Designing a nanobody against a putative redox protein

The target was a putative redox protein from Betaproteobacteria: MSLTVSWSAANDDTPCLIQDGDLSWTSDIGRESGGSGDFPDPHQLLDSALGACTALTLQLYAKRKAIPLEAIQITITHQEEPGLYQLRRGIHLAGNLTEEQRADLLRIANKCPIHKVLSGQIALTTELA

The starting nanobody, numbered sequentially rather than by an antibody scheme: QVQLVESGGGLVQAGGSLRLSCAASGRTSDISSVGWFRQAPGKERESVAAIWLINGDTHYADSVKGRFTISRDNSKNTVYLQMNSLKPEDTAVYYCAANDRRRPSRTTEGDYWGQGTQVTVSS

Here is the predicted structure of the unmutated complex.
């Protein structure tokens, strides 16, 4: 399975179509770079992957452990320097949760798969096809 | 703001062929994909085939693979469904539908719909 991102000069605009199987969505350059602001930019997609992974991991864990988690809100911010992409994740958990349950959920947030990917080594290979 | 008009339906004997056309007008640059759907009497509407307009990638339902071919002519803003080796069970109203690139979508969905064209395959 592969994810495809496409653009054509025939469209006379900047947005790119992203496809994975029968599912599609759109990305564009950010508003500060001249985009319309109608589509997520690549940094928003990256940051949202961490946020989504965290929320999905927490909700599934809470369900499995019968933790009475009622809602999740995750805020992601970033700062970018040469060679360093800093991510800050703020987690709000709603529900009748004990201190132990809150600590357990925080521990699990640090184990979500995208957290592990982003905190590890990434090998990239590029070729013209 | 996208309008779709189907044509090419009709009556055909089993084993025959038909070509359906879906002509798009309006804001056609917003179309990410076009799909053909069909609804037989007493059945739910089902996805038949789809094409992404930017790169020509296609998808087919298992029941039509090898018999139907979806294609595009971007210069005419038209998508076609070539239906070969038709069977009585292909009898249905065929709809084209398009998805808007400005929101996430699946080829089994449609943001804009045509009014449909009847295909009847006699045994």
């Amino acid at each position: 399975m592969s994810l495809t991102v496409s653009w054509s000069a025939a469209n006379d605009d900047t947005p790119c179509l992203i496809q994975d199987g029968d599912l599609s969505w759109t990305s564009d350059i950010g508003r500060e770079s001249g985009g319309s602001g109608d589509f997520p930019d690549p940094h928003q997609l990256l940051d949202s992957a961490l946020g989504a992974c965290t929320a999905l991991t927490l909700q599934l864990y809470a369900k499995r452990k019968a933790i009475p988690l009622e809602a999740i809100q995750i805020t992601i911010t970033h700062q970018e320097e040469p060679g360093l992409y800093q991510l800050r994740r703020g987690i709000h958990l709603a529900g009748n949760l004990t201190e132990e349950q809150r600590a357990d959920l925080l521990r699990i947030a640090n184990k979500c798969p995208i957290h592990k990917v982003l905190s590890g080594q990434i090998a990239l290979t590029t070729e013209l096809a | 703001q996208v309008q779709l008009v189907e044509s090419g339906g009709g009556l055909v004997q089993a084993g025959g062929s038909l070509r359906l056309s879906c002509a798009a007008s309006g804001r056609t640059s917003d179309i990410s994909s076009v799909g053909w759907f069909r609804q037989a009497p007493g059945k739910e509407r089902e996805s038949v085939a789809a094409i992404w307009l930017i790169n020509g990638d296609t998808h087919y339902a298992d029941s039509v693979k090898g018999r139907f071919t979806i294609s595009r002519d971007n210069s005419k803003n038209t998508v076609y469904l070539q239906m070969n080796s038709l069977k009585p069970e292909d009898t249905a109203v065929y709809y084209c539908a398009a998805n808007d690139r400005r929101r996430p979508s699946r080829t089994t969905e449609g943001d804009y719909w045509g009014q449909g064209t009847q295909v009847t395959v006699s045994s």

Every structure and binding effect described here was predicted by computation, not measured.

1. Changing Pro104 to Val in the nanobody's CDR3 was expected to help. Proline had rested against the target's Trp25, while valine also reached Leu23, probably covering this hydrophobic stretch of strand more fully. The variant became the template, the best design so far and the basis for further changes.

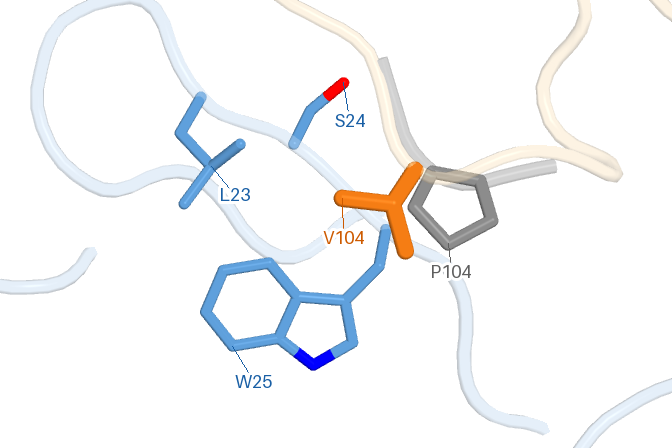
Pro104 to Val near Leu23, Ser24 and Trp25, with the old side chain gray, the new one orange and target residues blue. Throughout, dashed lines are the polar contacts of just the one model drawn; a bond that most other predictions lack is treated as absent in the text.

2. Arg101 to Gly and Arg103 to Lys, both in CDR3, were expected to hurt badly. Arg101 had formed a salt bridge with the target's Asp13, touched Pro15 and made a backbone hydrogen bond to Thr26, whereas Arg103 only grazed the target. The variant could not be placed reliably. Losing the salt bridge was a plausible cause, though neither change was isolated.

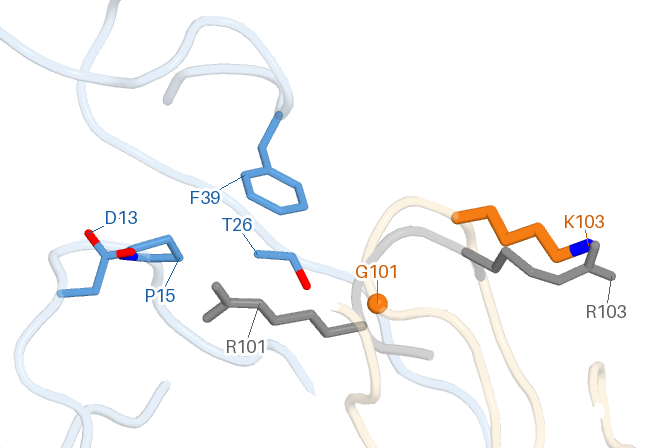
Arg101 to Gly and Arg103 to Lys, with the target's Asp13, Pro15, Thr26 and Phe39.

3. Pairing Ile54 to Phe in CDR2 with Arg101 to Ser was expected to hurt severely. Ile54 had lain against the target's Ser6, Trp7 and Leu17, and the new complex was too uncertain to show whether phenylalanine fitted there. Serine, short and neutral, could not have replaced arginine's salt bridge.

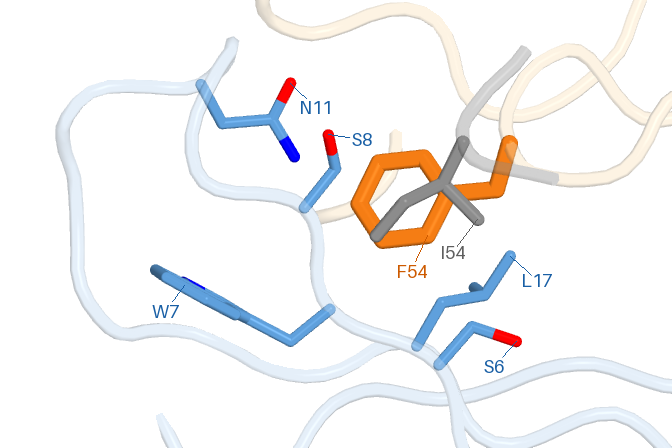
Ile54 to Phe, with the target's Ser6, Trp7, Ser8, Asn11 and Leu17.

4. Asn99 to Pro and Thr107 to Leu in CDR3 were together expected to hurt. Asn99 had no consistent contact, but Thr107 had sat against the target's Asp22, the two hydrogen-bonded backbone to backbone. No dependable binding position emerged. Proline may have distorted the loop, or leucine may have suited its acidic neighbor poorly.

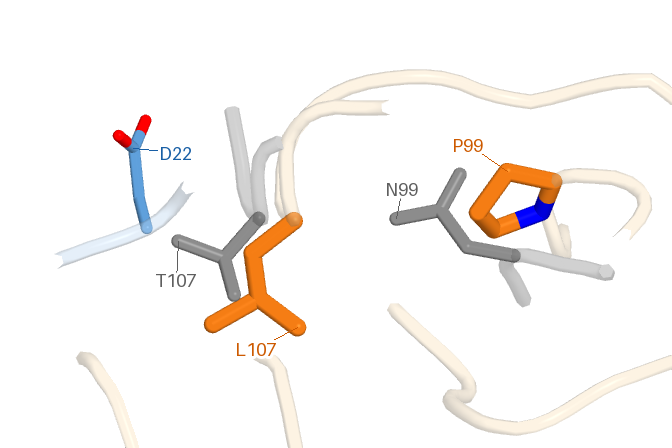
Thr107 to Leu and Asn99 to Pro, with the target's Asp22.

5. With Trp52 to Ser and Asp57 to Gln in CDR2, the variant was expected to suffer greatly. Trp52 had spanned the target's Leu17, Gln19, Asp22 and Ser24, while Asp57 only brushed Gln19. The variant's placement was uncertain, perhaps because serine left bare the surface that the large ring had covered.

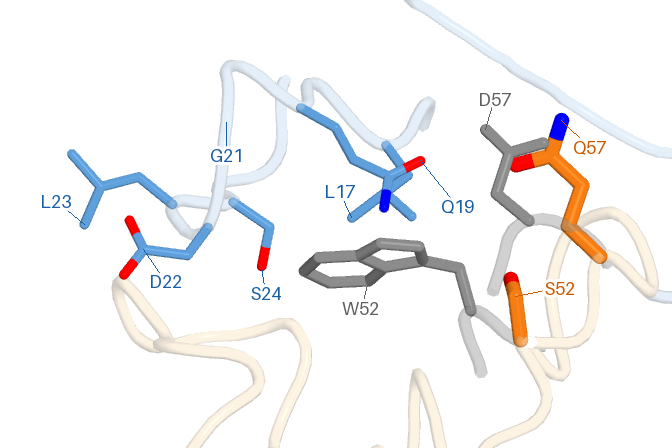
Trp52 to Ser and Asp57 to Gln, with the target's Leu17, Gln19 and Gly21 through Ser24.

6. Arg101 to Leu plus Arg106 to Asn was expected to hurt a great deal. These CDR3 arginines had formed salt bridges with the target's Asp13 and Asp22, respectively, and Arg106 had also leaned on Leu23. Neutral replacements gave no trustworthy complex, suggesting that these acidic loops wanted positive partners.

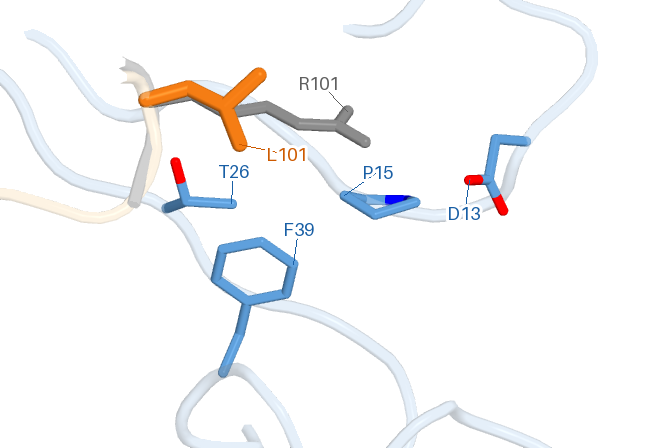
Arg101 to Leu, with the target's Asp13, Pro15, Thr26 and Phe39.

7. Trp52 to Tyr in CDR2 and Arg102 to His in CDR3 were expected to help greatly. Tyrosine kept tryptophan's contacts with the target's Leu17, Gln19 and Ser24 and added a hydrogen bond to the Asp22 backbone. Histidine retained arginine's contact with Phe39 and also met Asp38, while the nanobody's His59 settled against Gly21 and Asp22. A ring that could both cover the strands and bond to the loop may have helped, but credit belonged to the pair. Both changes entered the template.

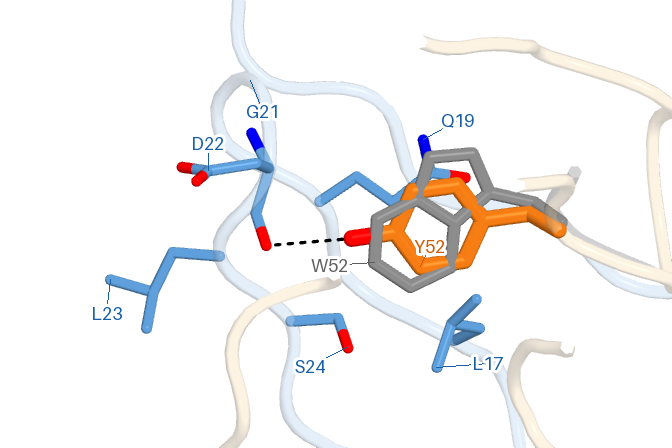
Trp52 to Tyr, with the target's Leu17, Gln19 and Gly21 through Ser24.

8. On its own, Arg101 to Lys was expected to hurt substantially. Lysine preserved the salt bridge to the target's Asp13, the backbone bond to Thr26 and the contact with Phe39, losing only Pro15. That modest difference hardly explained so large an effect. Charge alone appeared insufficient, and arginine's broad, flat tip may have mattered.

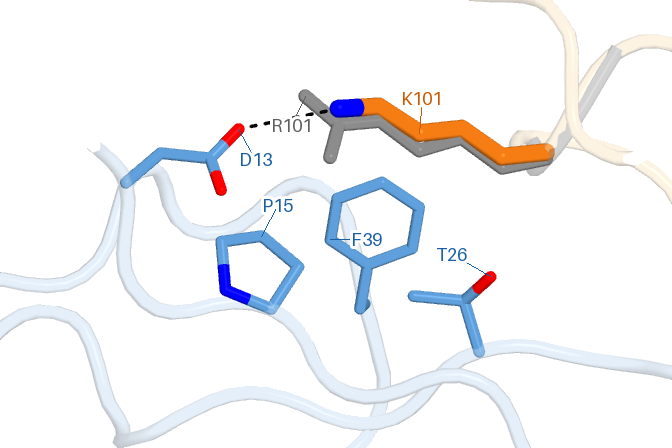
Arg101 to Lys, with the target's Asp13, Pro15, Thr26 and Phe39.

9. Tyr52 to Val with Asp57 to Lys was expected to hurt heavily. Of tyrosine's target partners, valine kept only Gln19. Lysine gave up Asp57's hydrogen bond to that residue, merely skimming it and Thr4. The nanobody's Ser105 gained a hydrogen bond to Ser24, but its His59 lost Gly21 and Asp22, and its Arg101 lost Pro15. The smaller CDR2 footprint probably contributed.

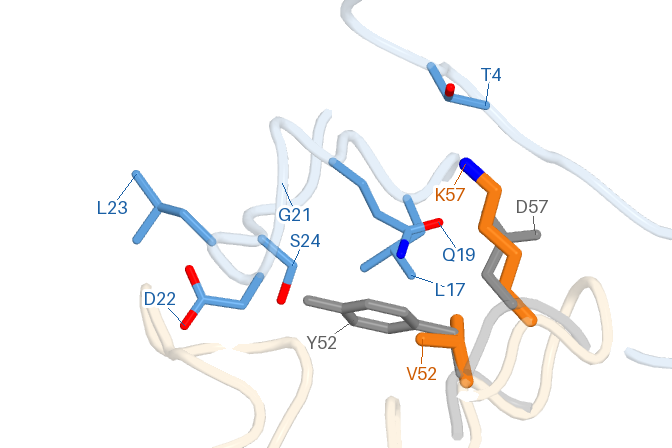
Tyr52 to Val and Asp57 to Lys, with the target's Thr4, Leu17, Gln19 and Gly21 through Ser24.

10. Changing Arg103 to Tyr in CDR3 was expected to hurt. Arginine had grazed the target's Ser24, and tyrosine only grazed Ser24 and Trp25. The nanobody's Tyr52 even gained a hydrogen bond to the Gly21 backbone, so contacts did not explain the decline. Removing positive charge near an acidic surface was one possibility.

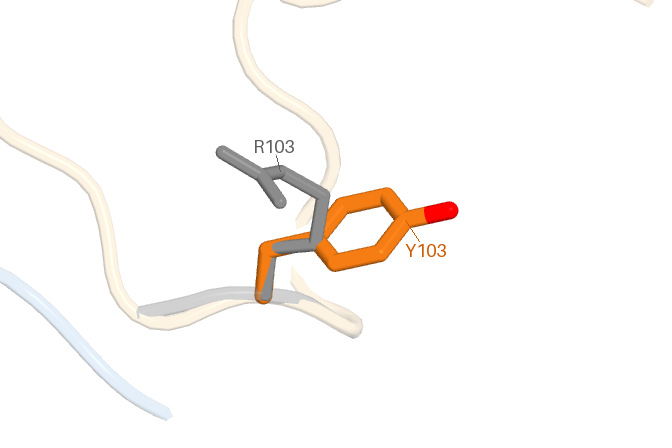
Arg103 to Tyr, with no target residue close enough to be drawn.

11. Val104 to Tyr was expected to hurt considerably. Both side chains lay against the target's Leu23 and Trp25, leaving no lost contact to blame. Since valine had also beaten proline, this spot seemed to prefer a compact, branched hydrophobic group.

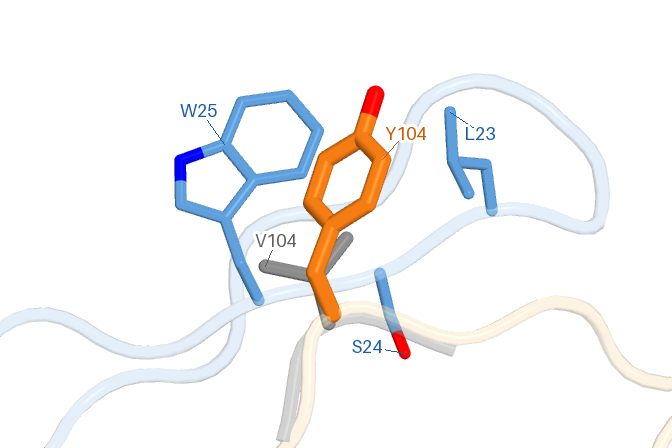
Val104 to Tyr, with the target's Leu23, Ser24 and Trp25.

12. Combining Asn55 to Gln in CDR2 with Arg106 to Ile was expected to do major harm. Asn55 had hydrogen-bonded to the target's Ser6 and Gln19, and Arg106 had paired with Asp22. No reliable arrangement was found. Glutamine's extra length may have spoiled those bonds, and isoleucine could not form a salt bridge.

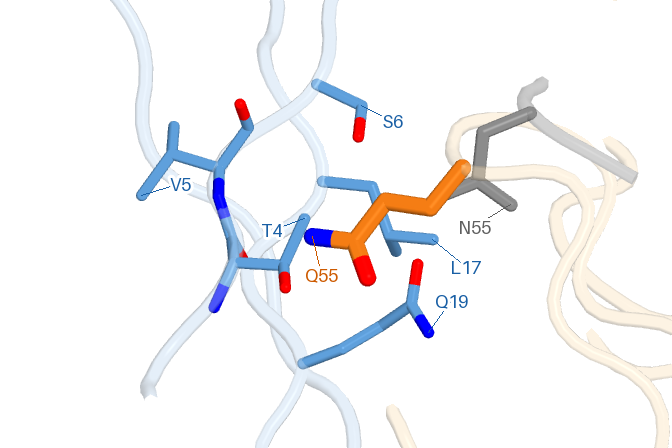
Asn55 to Gln, laid onto the template's pose, with the target's Thr4, Val5, Ser6, Leu17 and Gln19.

13. Ser32 to Asn in CDR1 and Ser105 to Gly in CDR3 were expected to hurt sharply. Asparagine firmed up a faint contact with the target's Leu17, glycine kept the backbone pairing with Ser24, and the nanobody's Tyr52 gained a bond to the Gly21 backbone. However, its Val104 lost Trp25 and its His59 lost Asp22. Glycine's flexibility may have loosened CDR3, though asparagine could also have been responsible.

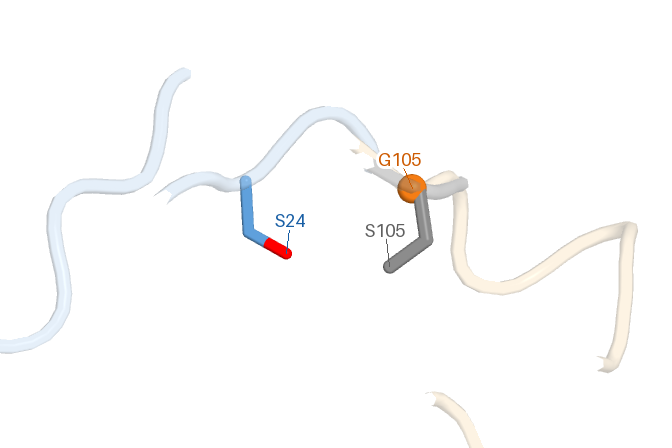
Ser105 to Gly, with the target's Ser24.

14. By itself, Arg106 to Val was expected to hurt badly. Arginine had lain along the target's Asp22 and Leu23 and bridged to the aspartate's charge. With valine, the nanobody could not be positioned with any certainty. As with asparagine and isoleucine, the missing reach and charge were a likely explanation, and here no other change was involved.

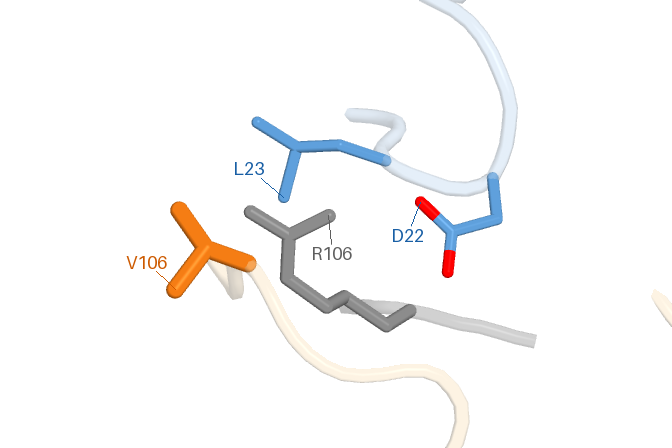
Arg106 to Val, laid onto the template's pose, with the target's Asp22 and Leu23.

15. Ser29 to Lys in CDR1 and Ile54 to Tyr in CDR2 were expected to help. Serine had brushed the target's Asp13, and lysine extended that light touch to Asn11 and Asp12. Tyrosine kept isoleucine's contacts with Ser6, Trp7 and Leu17, trading Ser8 for Cys16. The nanobody's Tyr52 gained a bond to the Gly21 backbone, while its Asn55 lost the bond to Ser6 and its His59 lost Asp22. Either added charge near the aspartates or the ring's fit could have driven the gain, and both changes were kept.

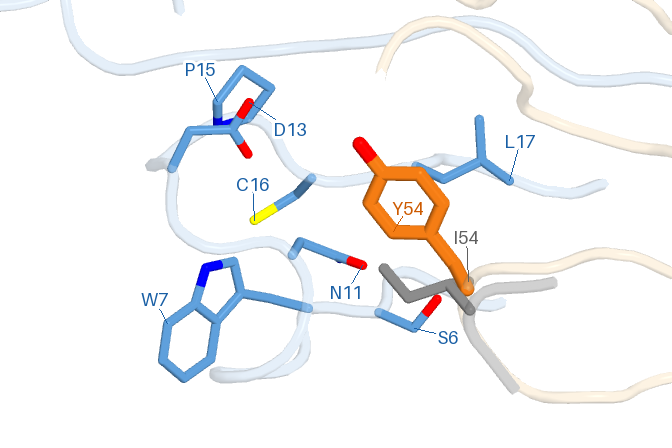
Ile54 to Tyr, with the target's Ser6, Trp7, Asn11, Asp13, Pro15, Cys16 and Leu17.

That variant was the best overall. It carried Lys29, Tyr52, Tyr54, His102 and Val104, had a confidently modelled interface and was predicted to be far better than the starting nanobody.

Final sequence: QVQLVESGGGLVQAGGSLRLSCAASGRTKDISSVGWFRQAPGKERESVAAIYLYNGDTHYADSVKGRFTISRDNSKNTVYLQMNSLKPEDTAVYYCAANDRHRVSRTTEGDYWGQGTQVTVSS

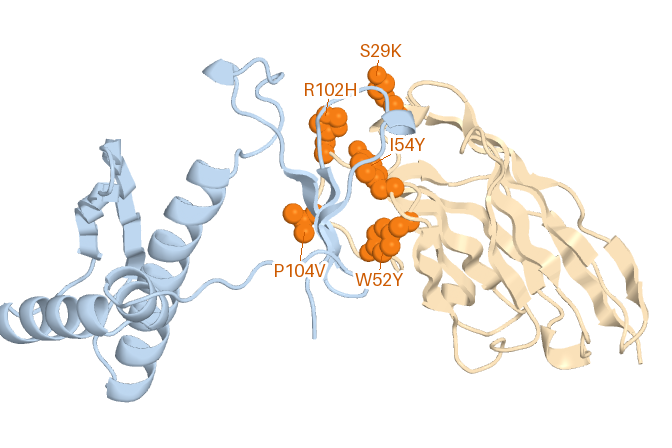
The final complex, with the target pale blue, the nanobody pale orange and side chains that differ from the start as orange spheres.

For this target, the predictions favored CDR3 arginines at 101 and 106, facing the target's Asp13 and Asp22. Between them, they favored a compact valine at 104 against the target's Leu23 and Trp25, with the nanobody's Ser105 and Thr107 pairing backbone to backbone with Ser24 and Asp22. In CDR2, they favored tyrosines at 52 and 54 around the target's Leu17, and retaining Asn55 and Asp57 to hydrogen-bond with Gln19. The nanobody's His102, beside the target's Asp38 and Phe39, and Lys29, near its acidic loop, completed the preferred design, although these and both tyrosines were only introduced in pairs.

The predictions argued most directly against replacing the nanobody's Arg101, even with lysine, putting a short neutral residue at 106, or placing tyrosine at 103 or 104. Paired changes also cautioned against a small side chain at 52, proline at 99 and glycine at 105.